# Reading the interface between a minibinder and a polyketide cyclase

The target is a polyketide cyclase from Branchiibius, or possibly one domain of it. The site spans helices, strands and loops, mixing hydrophobic side chains with polar and charged groups.

Target sequence: MTSVTVRAHSTADPGRLWRAASEFARHSAYFPFTKVTVTSGAGDQVGDTIVGTTRIGPVTLADPMTITTYDAPQAYAVRKTGSVLTGEVHVQVHPHGDGSQVVWTADVVPAWRWARIAGPVNTLISRAVYQHAVSAMARTAESLDG

Starting minibinder, 68 residues: SLDELIDALLPVFFELRARLRAAPSPEDRIDFGGVAYMLAQLYILKGIYEIEERARERGEEPDFSEFN

Predicted starting complex, target first:
Amino acid sequence: MTSVTVRAHSTADPGRLWRAASEFARHSAYFPFTKVTVTSGAGDQVGDTIVGTTRIGPVTLADPMTITTYDAPQAYAVRKTGSVLTGEVHVQVHPHGDGSQVVWTADVVPAWRWARIAGPVNTLISRAVYQHAVSAMARTAESLDG
Amino acid sequence: SLDELIDALLPVFFELRARLRAAPSPEDRIDFGGVAYMLAQLYILKGIYEIEERARERGEEPDFSEFN
């Protein structure tokens, strides 16, 4: 399983970056064409469930996941629970310079039998998408009320 | 290019969708999910680039919340 790590610096304090990264409904603004919804609980406890749904023309993808770690205001992890994707995403927020940094580590692959052949292309595309998302988190944190 | 990858995968997506509509198949369902995932990622990345290009053409900062 290939791990992808991306990170972004924010001028916001760690608390605001944590809110931007951990309030899962905000993820809809970080991933184009995708709506992220907490489907059980408030999205802040182990066992709570979240769904990301991507809709683009004829393509629809549901990406359900369960929180496996929730160590506010520093870290969370989610495990993919659907039939399309497997693996986990780990997110960490910490002080960095005069502000903060978010670190996003994804050990996620399609449950696709020839995903190994497509692996390098998938890694490059995913890195770009995840880098965009964490950069958006960092910018969003800078605009949140402290 | 992203367009070339999308153009290569779209026919595969539609073929698998047609096969699944005609008959259930666990293998085809897995393949369909994988192709759908790759297309979704490609379209997401293309959308990101288009928003960044539009913002640059206007001398503005990109606003990715526009997707939602």

Every structure and every verdict on binding here is computed, not measured. Each mutant alters the binder and is compared with its parent, the incumbent, which is the best design so far.

## 1. Positions 44 and 49

Q: In the binder's second helix, Ile44 rests against target Pro32, Thr54 and Val129, while Tyr49 has no lasting contact. What follows from mutating isoleucine 44 to glutamine and tyrosine 49 to arginine?

A: The pair is predicted to be advantageous and is kept. Gln44 retains target Pro32 and Val129 while hydrogen-bonding to Thr34 and the Pro32 backbone. These bonds plausibly help, though Arg49, despite lacking a steady partner, may contribute.

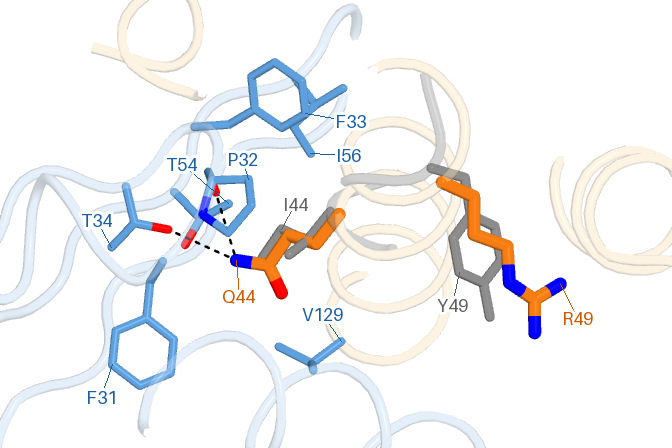
Isoleucine 44 to glutamine and tyrosine 49 to arginine, with old side chains gray, new ones orange, and target residues including Pro32, Thr34 and Val129 blue. Throughout, dashed lines are the polar contacts of just the one model drawn; the text follows the consensus of the predictions, so the two can differ.

## 2. Positions 39 and 42

Q: On the same helix, Leu39 meets target Val59 and Leu42 meets target Ile125. What about leucine 39 to phenylalanine with leucine 42 to methionine?

A: This mutant is predicted to be damaging and is dropped. Met42 keeps its partner, but Phe39 only grazes target Ile56, and binder Phe13 and Phe14 lose target Pro58. The ring may fit poorly, but neither mutation is tested alone.

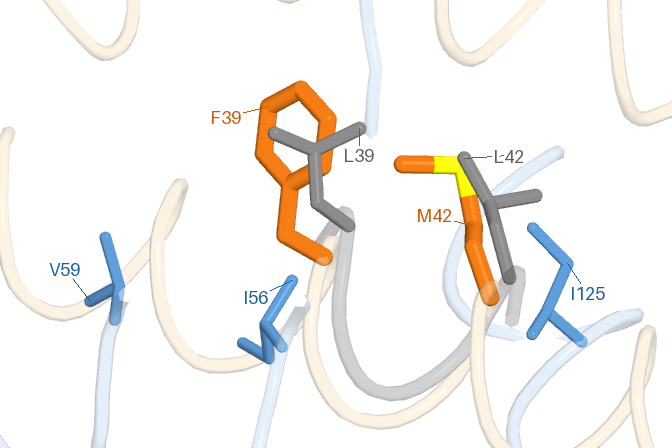
Leucine 39 to phenylalanine and leucine 42 to methionine, with target Ile56, Val59 and Ile125.

## 3. Position 61

Q: Binder loop residue Glu61 has no steady target contact. Does shortening it, glutamate 61 to aspartate, matter?

A: It is predicted to be harmless, probably because the same charge remains outside the interface. With nothing gained, the incumbent stays.

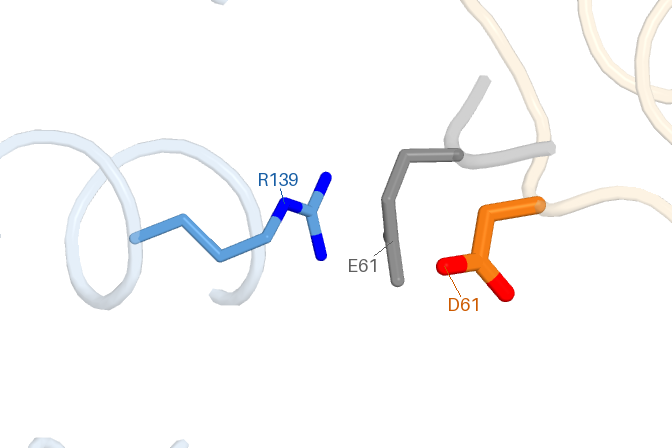
Glutamate 61 to aspartate, with target Arg139.

## 4. Position 67

Q: In the binder's tail, Phe67 lies against target Pro32 and Phe33. How does phenylalanine 67 to leucine fare?

A: It is predicted to be strongly advantageous and becomes the incumbent. Leu67 keeps both contacts and adds a backbone-to-backbone hydrogen bond with target Phe33. A compact aliphatic side chain may let the main chains approach more closely.

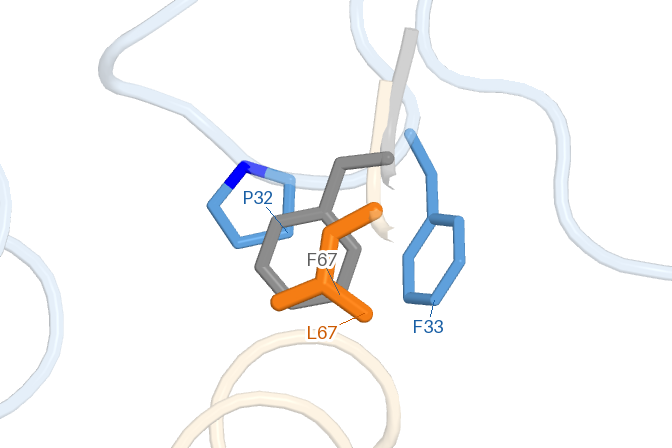
Phenylalanine 67 to leucine, with target Pro32 and Phe33.

## 5. Positions 37 and 45

Q: In the second helix, Tyr37 touches target Leu61, Leu85 and Pro110 and hydrogen-bonds to Ser126; binder Leu45 touches target Ile125 and Ala128. What comes of tyrosine 37 to phenylalanine with leucine 45 to asparagine?

A: The pair is predicted to be tolerated, without gain, and is not kept. Phe37 lacks the hydroxyl that bonded to target Ser126, but Asn45 bonds to the target's Ile125 backbone and binder Gln41 to target Asn122, perhaps compensating.

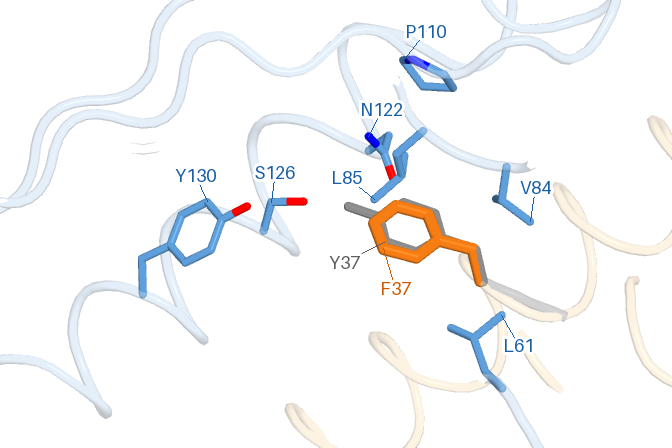
Tyrosine 37 to phenylalanine, with target Leu61, Val84, Leu85 and Ser126.

## 6. Positions 13 and 31

Q: First-helix Phe13 covers target Pro58 and Val59. Second-helix Asp31 hydrogen-bonds to target Trp112 and forms a salt bridge with target Arg113. What about phenylalanine 13 to isoleucine with aspartate 31 to arginine?

A: Together they are predicted to be harmful, so the incumbent stands. Ile13 scarcely reaches target Val59, while Arg31 touches Trp112 but makes neither polar link. Reversing the charge near target Arg113 is a likely cost, inseparable here from the lost packing.

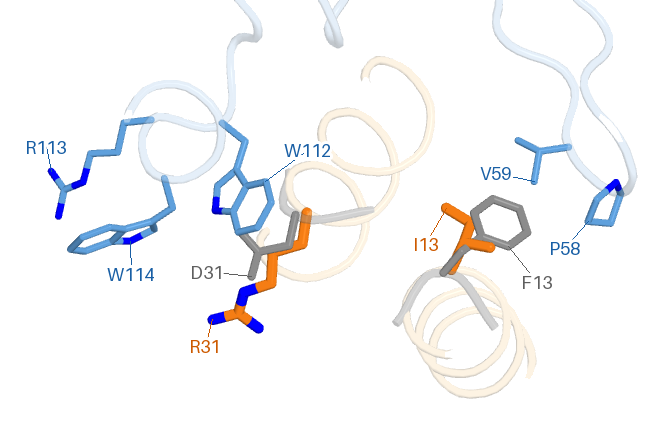
Phenylalanine 13 to isoleucine and aspartate 31 to arginine, with target Pro58, Val59, Trp112 and Arg113.

## 7. Position 13

Q: What happens at target Pro58 and Val59 with a single mutation, phenylalanine 13 to histidine?

A: It is predicted to be tolerated but is not adopted. The smaller, more polar ring only brushes both residues, suggesting that close packing here is dispensable.

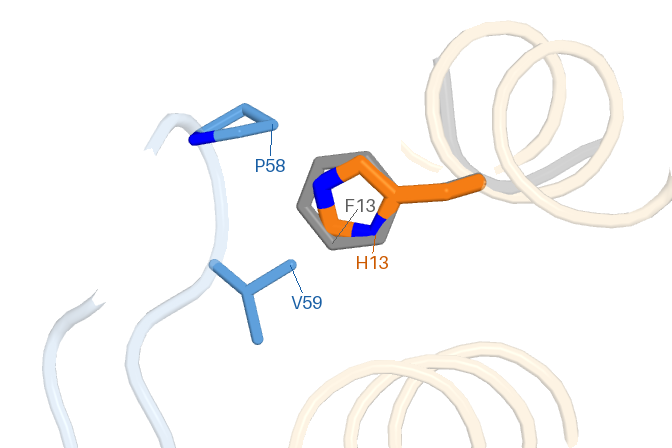
Phenylalanine 13 to histidine, with target Pro58 and Val59.

## 8. Position 67

Q: Binder Leu67 contacts target Pro32 and Phe33, with a backbone bond to the latter. What does leucine 67 to histidine do?

A: This mutant is predicted to be severely damaging and is discarded. His67 touches both residues, but the backbone bond disappears, and binder Leu45 loses target Ile125. A flat, polar ring may seat the tail less well.

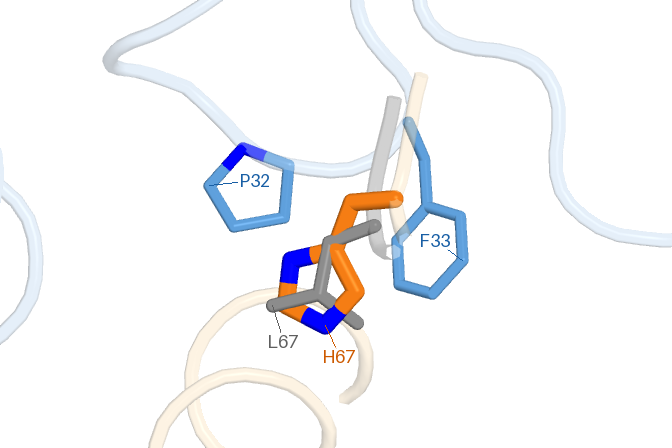
Leucine 67 to histidine, with target Pro32 and Phe33.

## 9. Position 68

Q: The binder's terminal Asn68 touches target Ala29 and hydrogen-bonds to its backbone. How does asparagine 68 to methionine compare?

A: The swap is predicted to be harmless, and the incumbent remains. Met68 keeps the contact without the bond, which therefore seems to matter little.

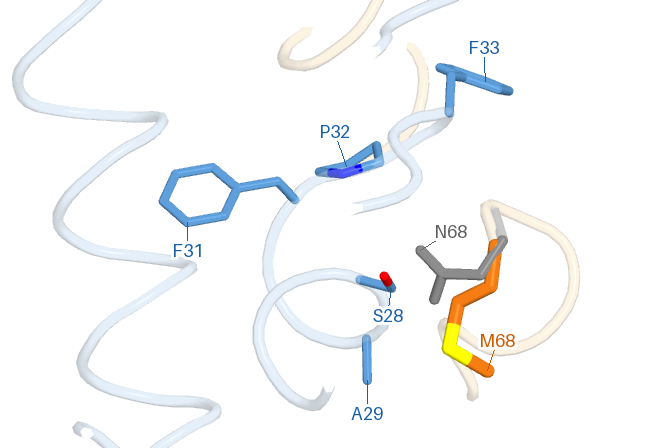
Asparagine 68 to methionine, with target Ser28, Ala29 and Pro32.

## 10. Position 37

Q: Binder Tyr37 sits against target Leu61, Leu85 and Pro110 and bonds to Ser126. What if it grows, tyrosine 37 to tryptophan?

A: The larger ring is predicted to be tolerated, but is not retained. Trp37 preserves the hydrophobic contacts and trades the bond for contact with target Asn122, apparently an even exchange.

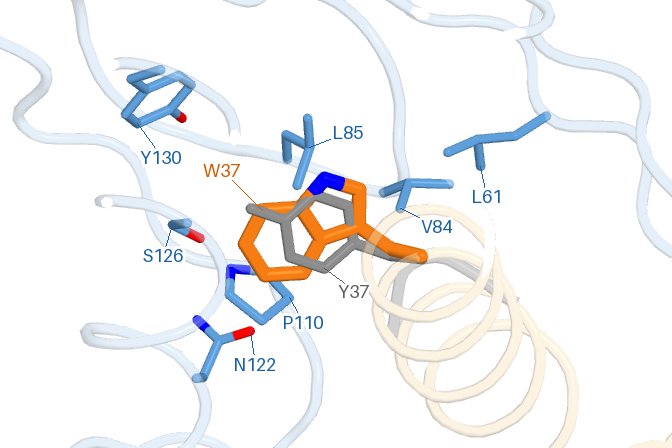
Tyrosine 37 to tryptophan, with target Leu61, Leu85, Pro110 and Asn122.

## 11. Position 37

Q: Among those same, largely hydrophobic neighbours, what does tyrosine 37 to lysine do?

A: Lysine is predicted to be helpful and joins the incumbent. It touches target Leu61 and Leu85, presumably through its methylene groups, yet loses the Ser126 bond and sits near the like-charged target Lys80. These local contacts do not explain the gain. The first helix might: binder Leu10 now meets target Pro58, binder Val12 meets target Trp114, and binder Arg17 bonds to the Pro58 backbone.

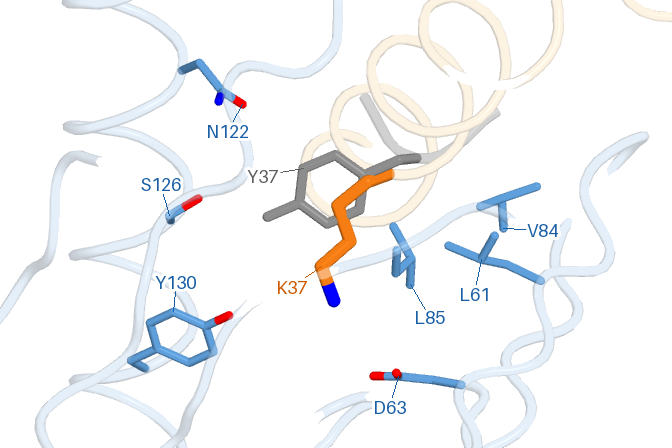
Tyrosine 37 to lysine, with target Leu61, Asp63, Leu85 and Ser126.

## 12. Position 67

Q: Binder Leu67 still holds target Pro32 and Phe33. With Lys37 in place, what does reverting leucine 67 to phenylalanine do?

A: The reversal is predicted to be very harmful, so leucine stays. Both contacts survive but the backbone bond to target Phe33 vanishes, again suggesting that a ring hinders main-chain pairing.

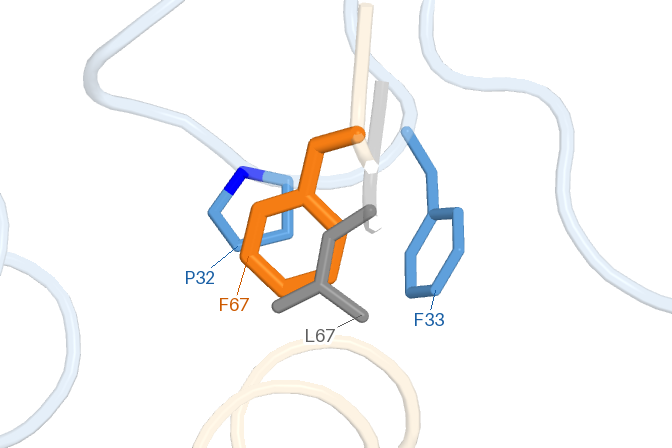
Leucine 67 to phenylalanine, with target Pro32 and Phe33.

## 13. Positions 38 and 42

Q: In the second helix, Met38 touches target Asn122 and Leu42 touches target Ile125. What about methionine 38 to phenylalanine with leucine 42 to alanine?

A: The combination is predicted to be tolerated, leaving the incumbent unchanged. Phe38 adds target Trp112 and Val121, while Ala42 hardly reaches its partner. Gain and loss may cancel.

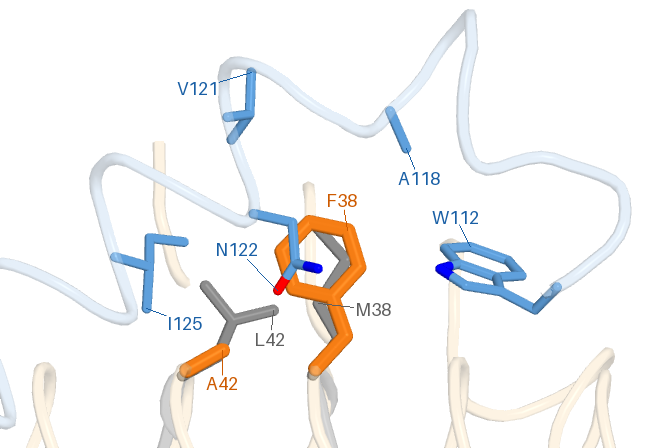
Methionine 38 to phenylalanine and leucine 42 to alanine, with target Trp112, Val121, Asn122 and Ile125.

## 14. Positions 64 and 67

Q: In the tail, Phe64 leans on target His132, and Leu67 on target Pro32 and Phe33. What follows from phenylalanine 64 to histidine with leucine 67 to tryptophan?

A: This pair is predicted to be severely damaging and is rejected. Neither new residue keeps a steady target contact. Tryptophan's bulk may dislodge the tail, though His64 could share responsibility.

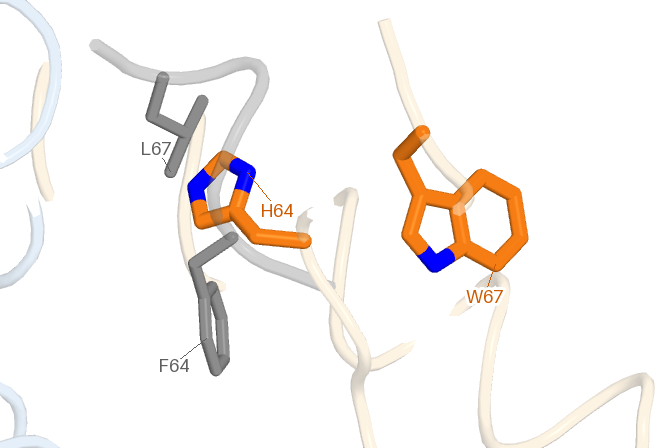
Phenylalanine 64 to histidine and leucine 67 to tryptophan, with the old binder overlaid on the new pose and no target residue near enough to draw.

## 15. Position 13

Q: Binder Phe13 still covers target Pro58 and Val59. How does phenylalanine 13 to histidine fare alongside Lys37?

A: Again it is predicted to be harmless and is not kept. His13 skims both partners and binder Val12 loses target Trp114, so these contacts appear expendable.

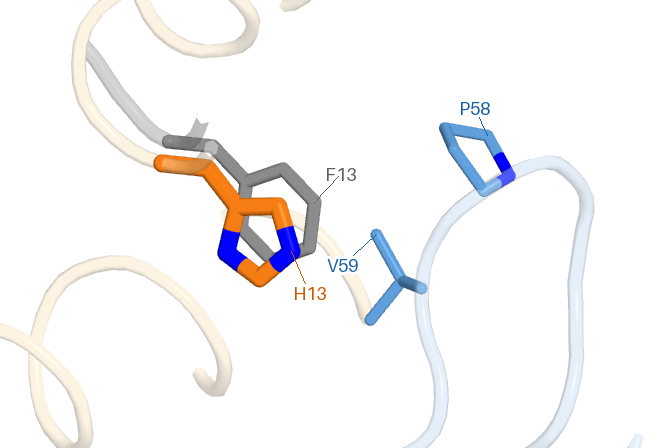
Phenylalanine 13 to histidine, beside target Pro58 and Val59.

## 16. Positions 35 and 67

Q: Second-helix Val35 rests on target Trp112, and binder Leu67 on target Pro32 and Phe33. What about valine 35 to isoleucine with leucine 67 to tryptophan?

A: The incumbent stays, as this mutant is predicted to be very harmful. Ile35 only grazes target Ala111 and Trp114. Trp67 touches target Ala29 and Pro32 but loses Phe33 and the backbone bond. That fits the other rings at 67, although Ile35 may add to the cost.

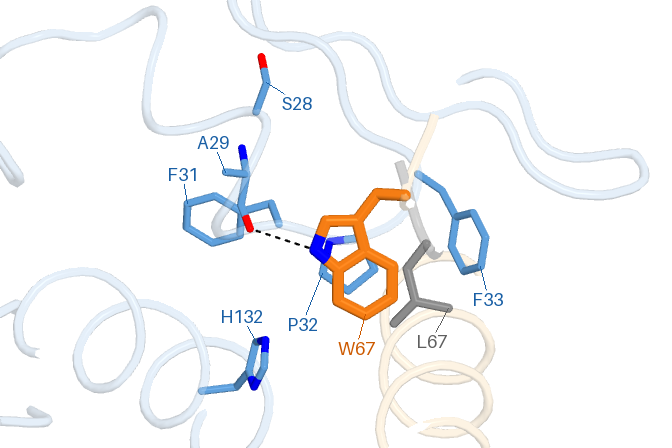
Leucine 67 to tryptophan, with target Ala29, Pro32 and Phe33.

## 17. Position 30

Q: Second-helix Ile30 lightly brushes target Trp112. What does isoleucine 30 to alanine change?

A: Trimming it is predicted to be tolerated, with no gain to carry forward. Ala30 skims target Ala111 and Trp112; there is probably little packing to lose.

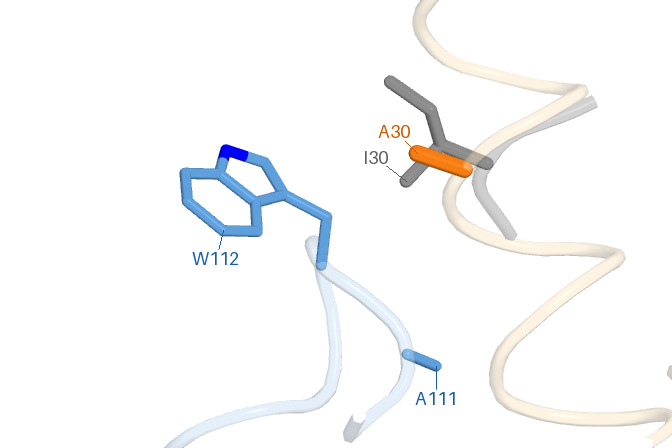
Isoleucine 30 to alanine, with target Ala111 and Trp112.

## What this target wants

The best design is mutant 11, carrying Lys37, Gln44, Arg49 and Leu67. Together these are predicted to be strongly advantageous over the start, with a confidently modelled interface.

Final sequence: SLDELIDALLPVFFELRARLRAAPSPEDRIDFGGVAKMLAQLYQLKGIREIEERARERGEEPDFSELN

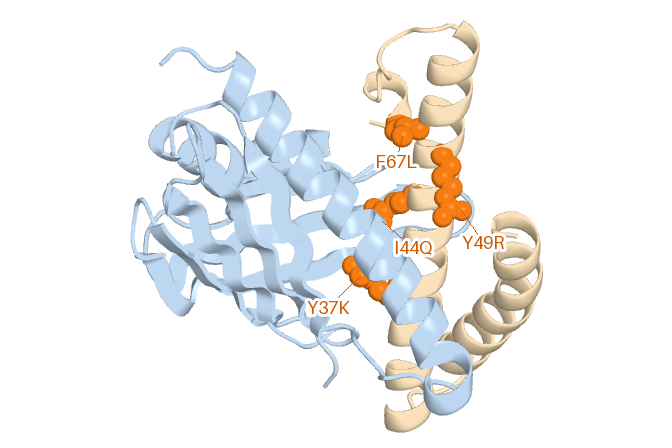
The final complex, with the target pale blue, the binder pale orange, and side chains that differ from the start as orange spheres.

The predictions most clearly favor leucine at binder position 67, lying against target Pro32 and Phe33 with a backbone hydrogen bond. At 37 they prefer lysine to the aromatic residues tried, for uncertain reasons.

Paired mutations give more tentative support to glutamine at 44 for hydrogen bonds to target Pro32 and Thr34, aspartate at 31 opposite target Arg113, and leucine at 39 against target Val59. Binder positions 13, 30, 61 and 68 accept the single substitutions tried.

Above all, the predictions favor avoiding rings at 67 and, less certainly, a positive charge at 31 or extra bulk at 39.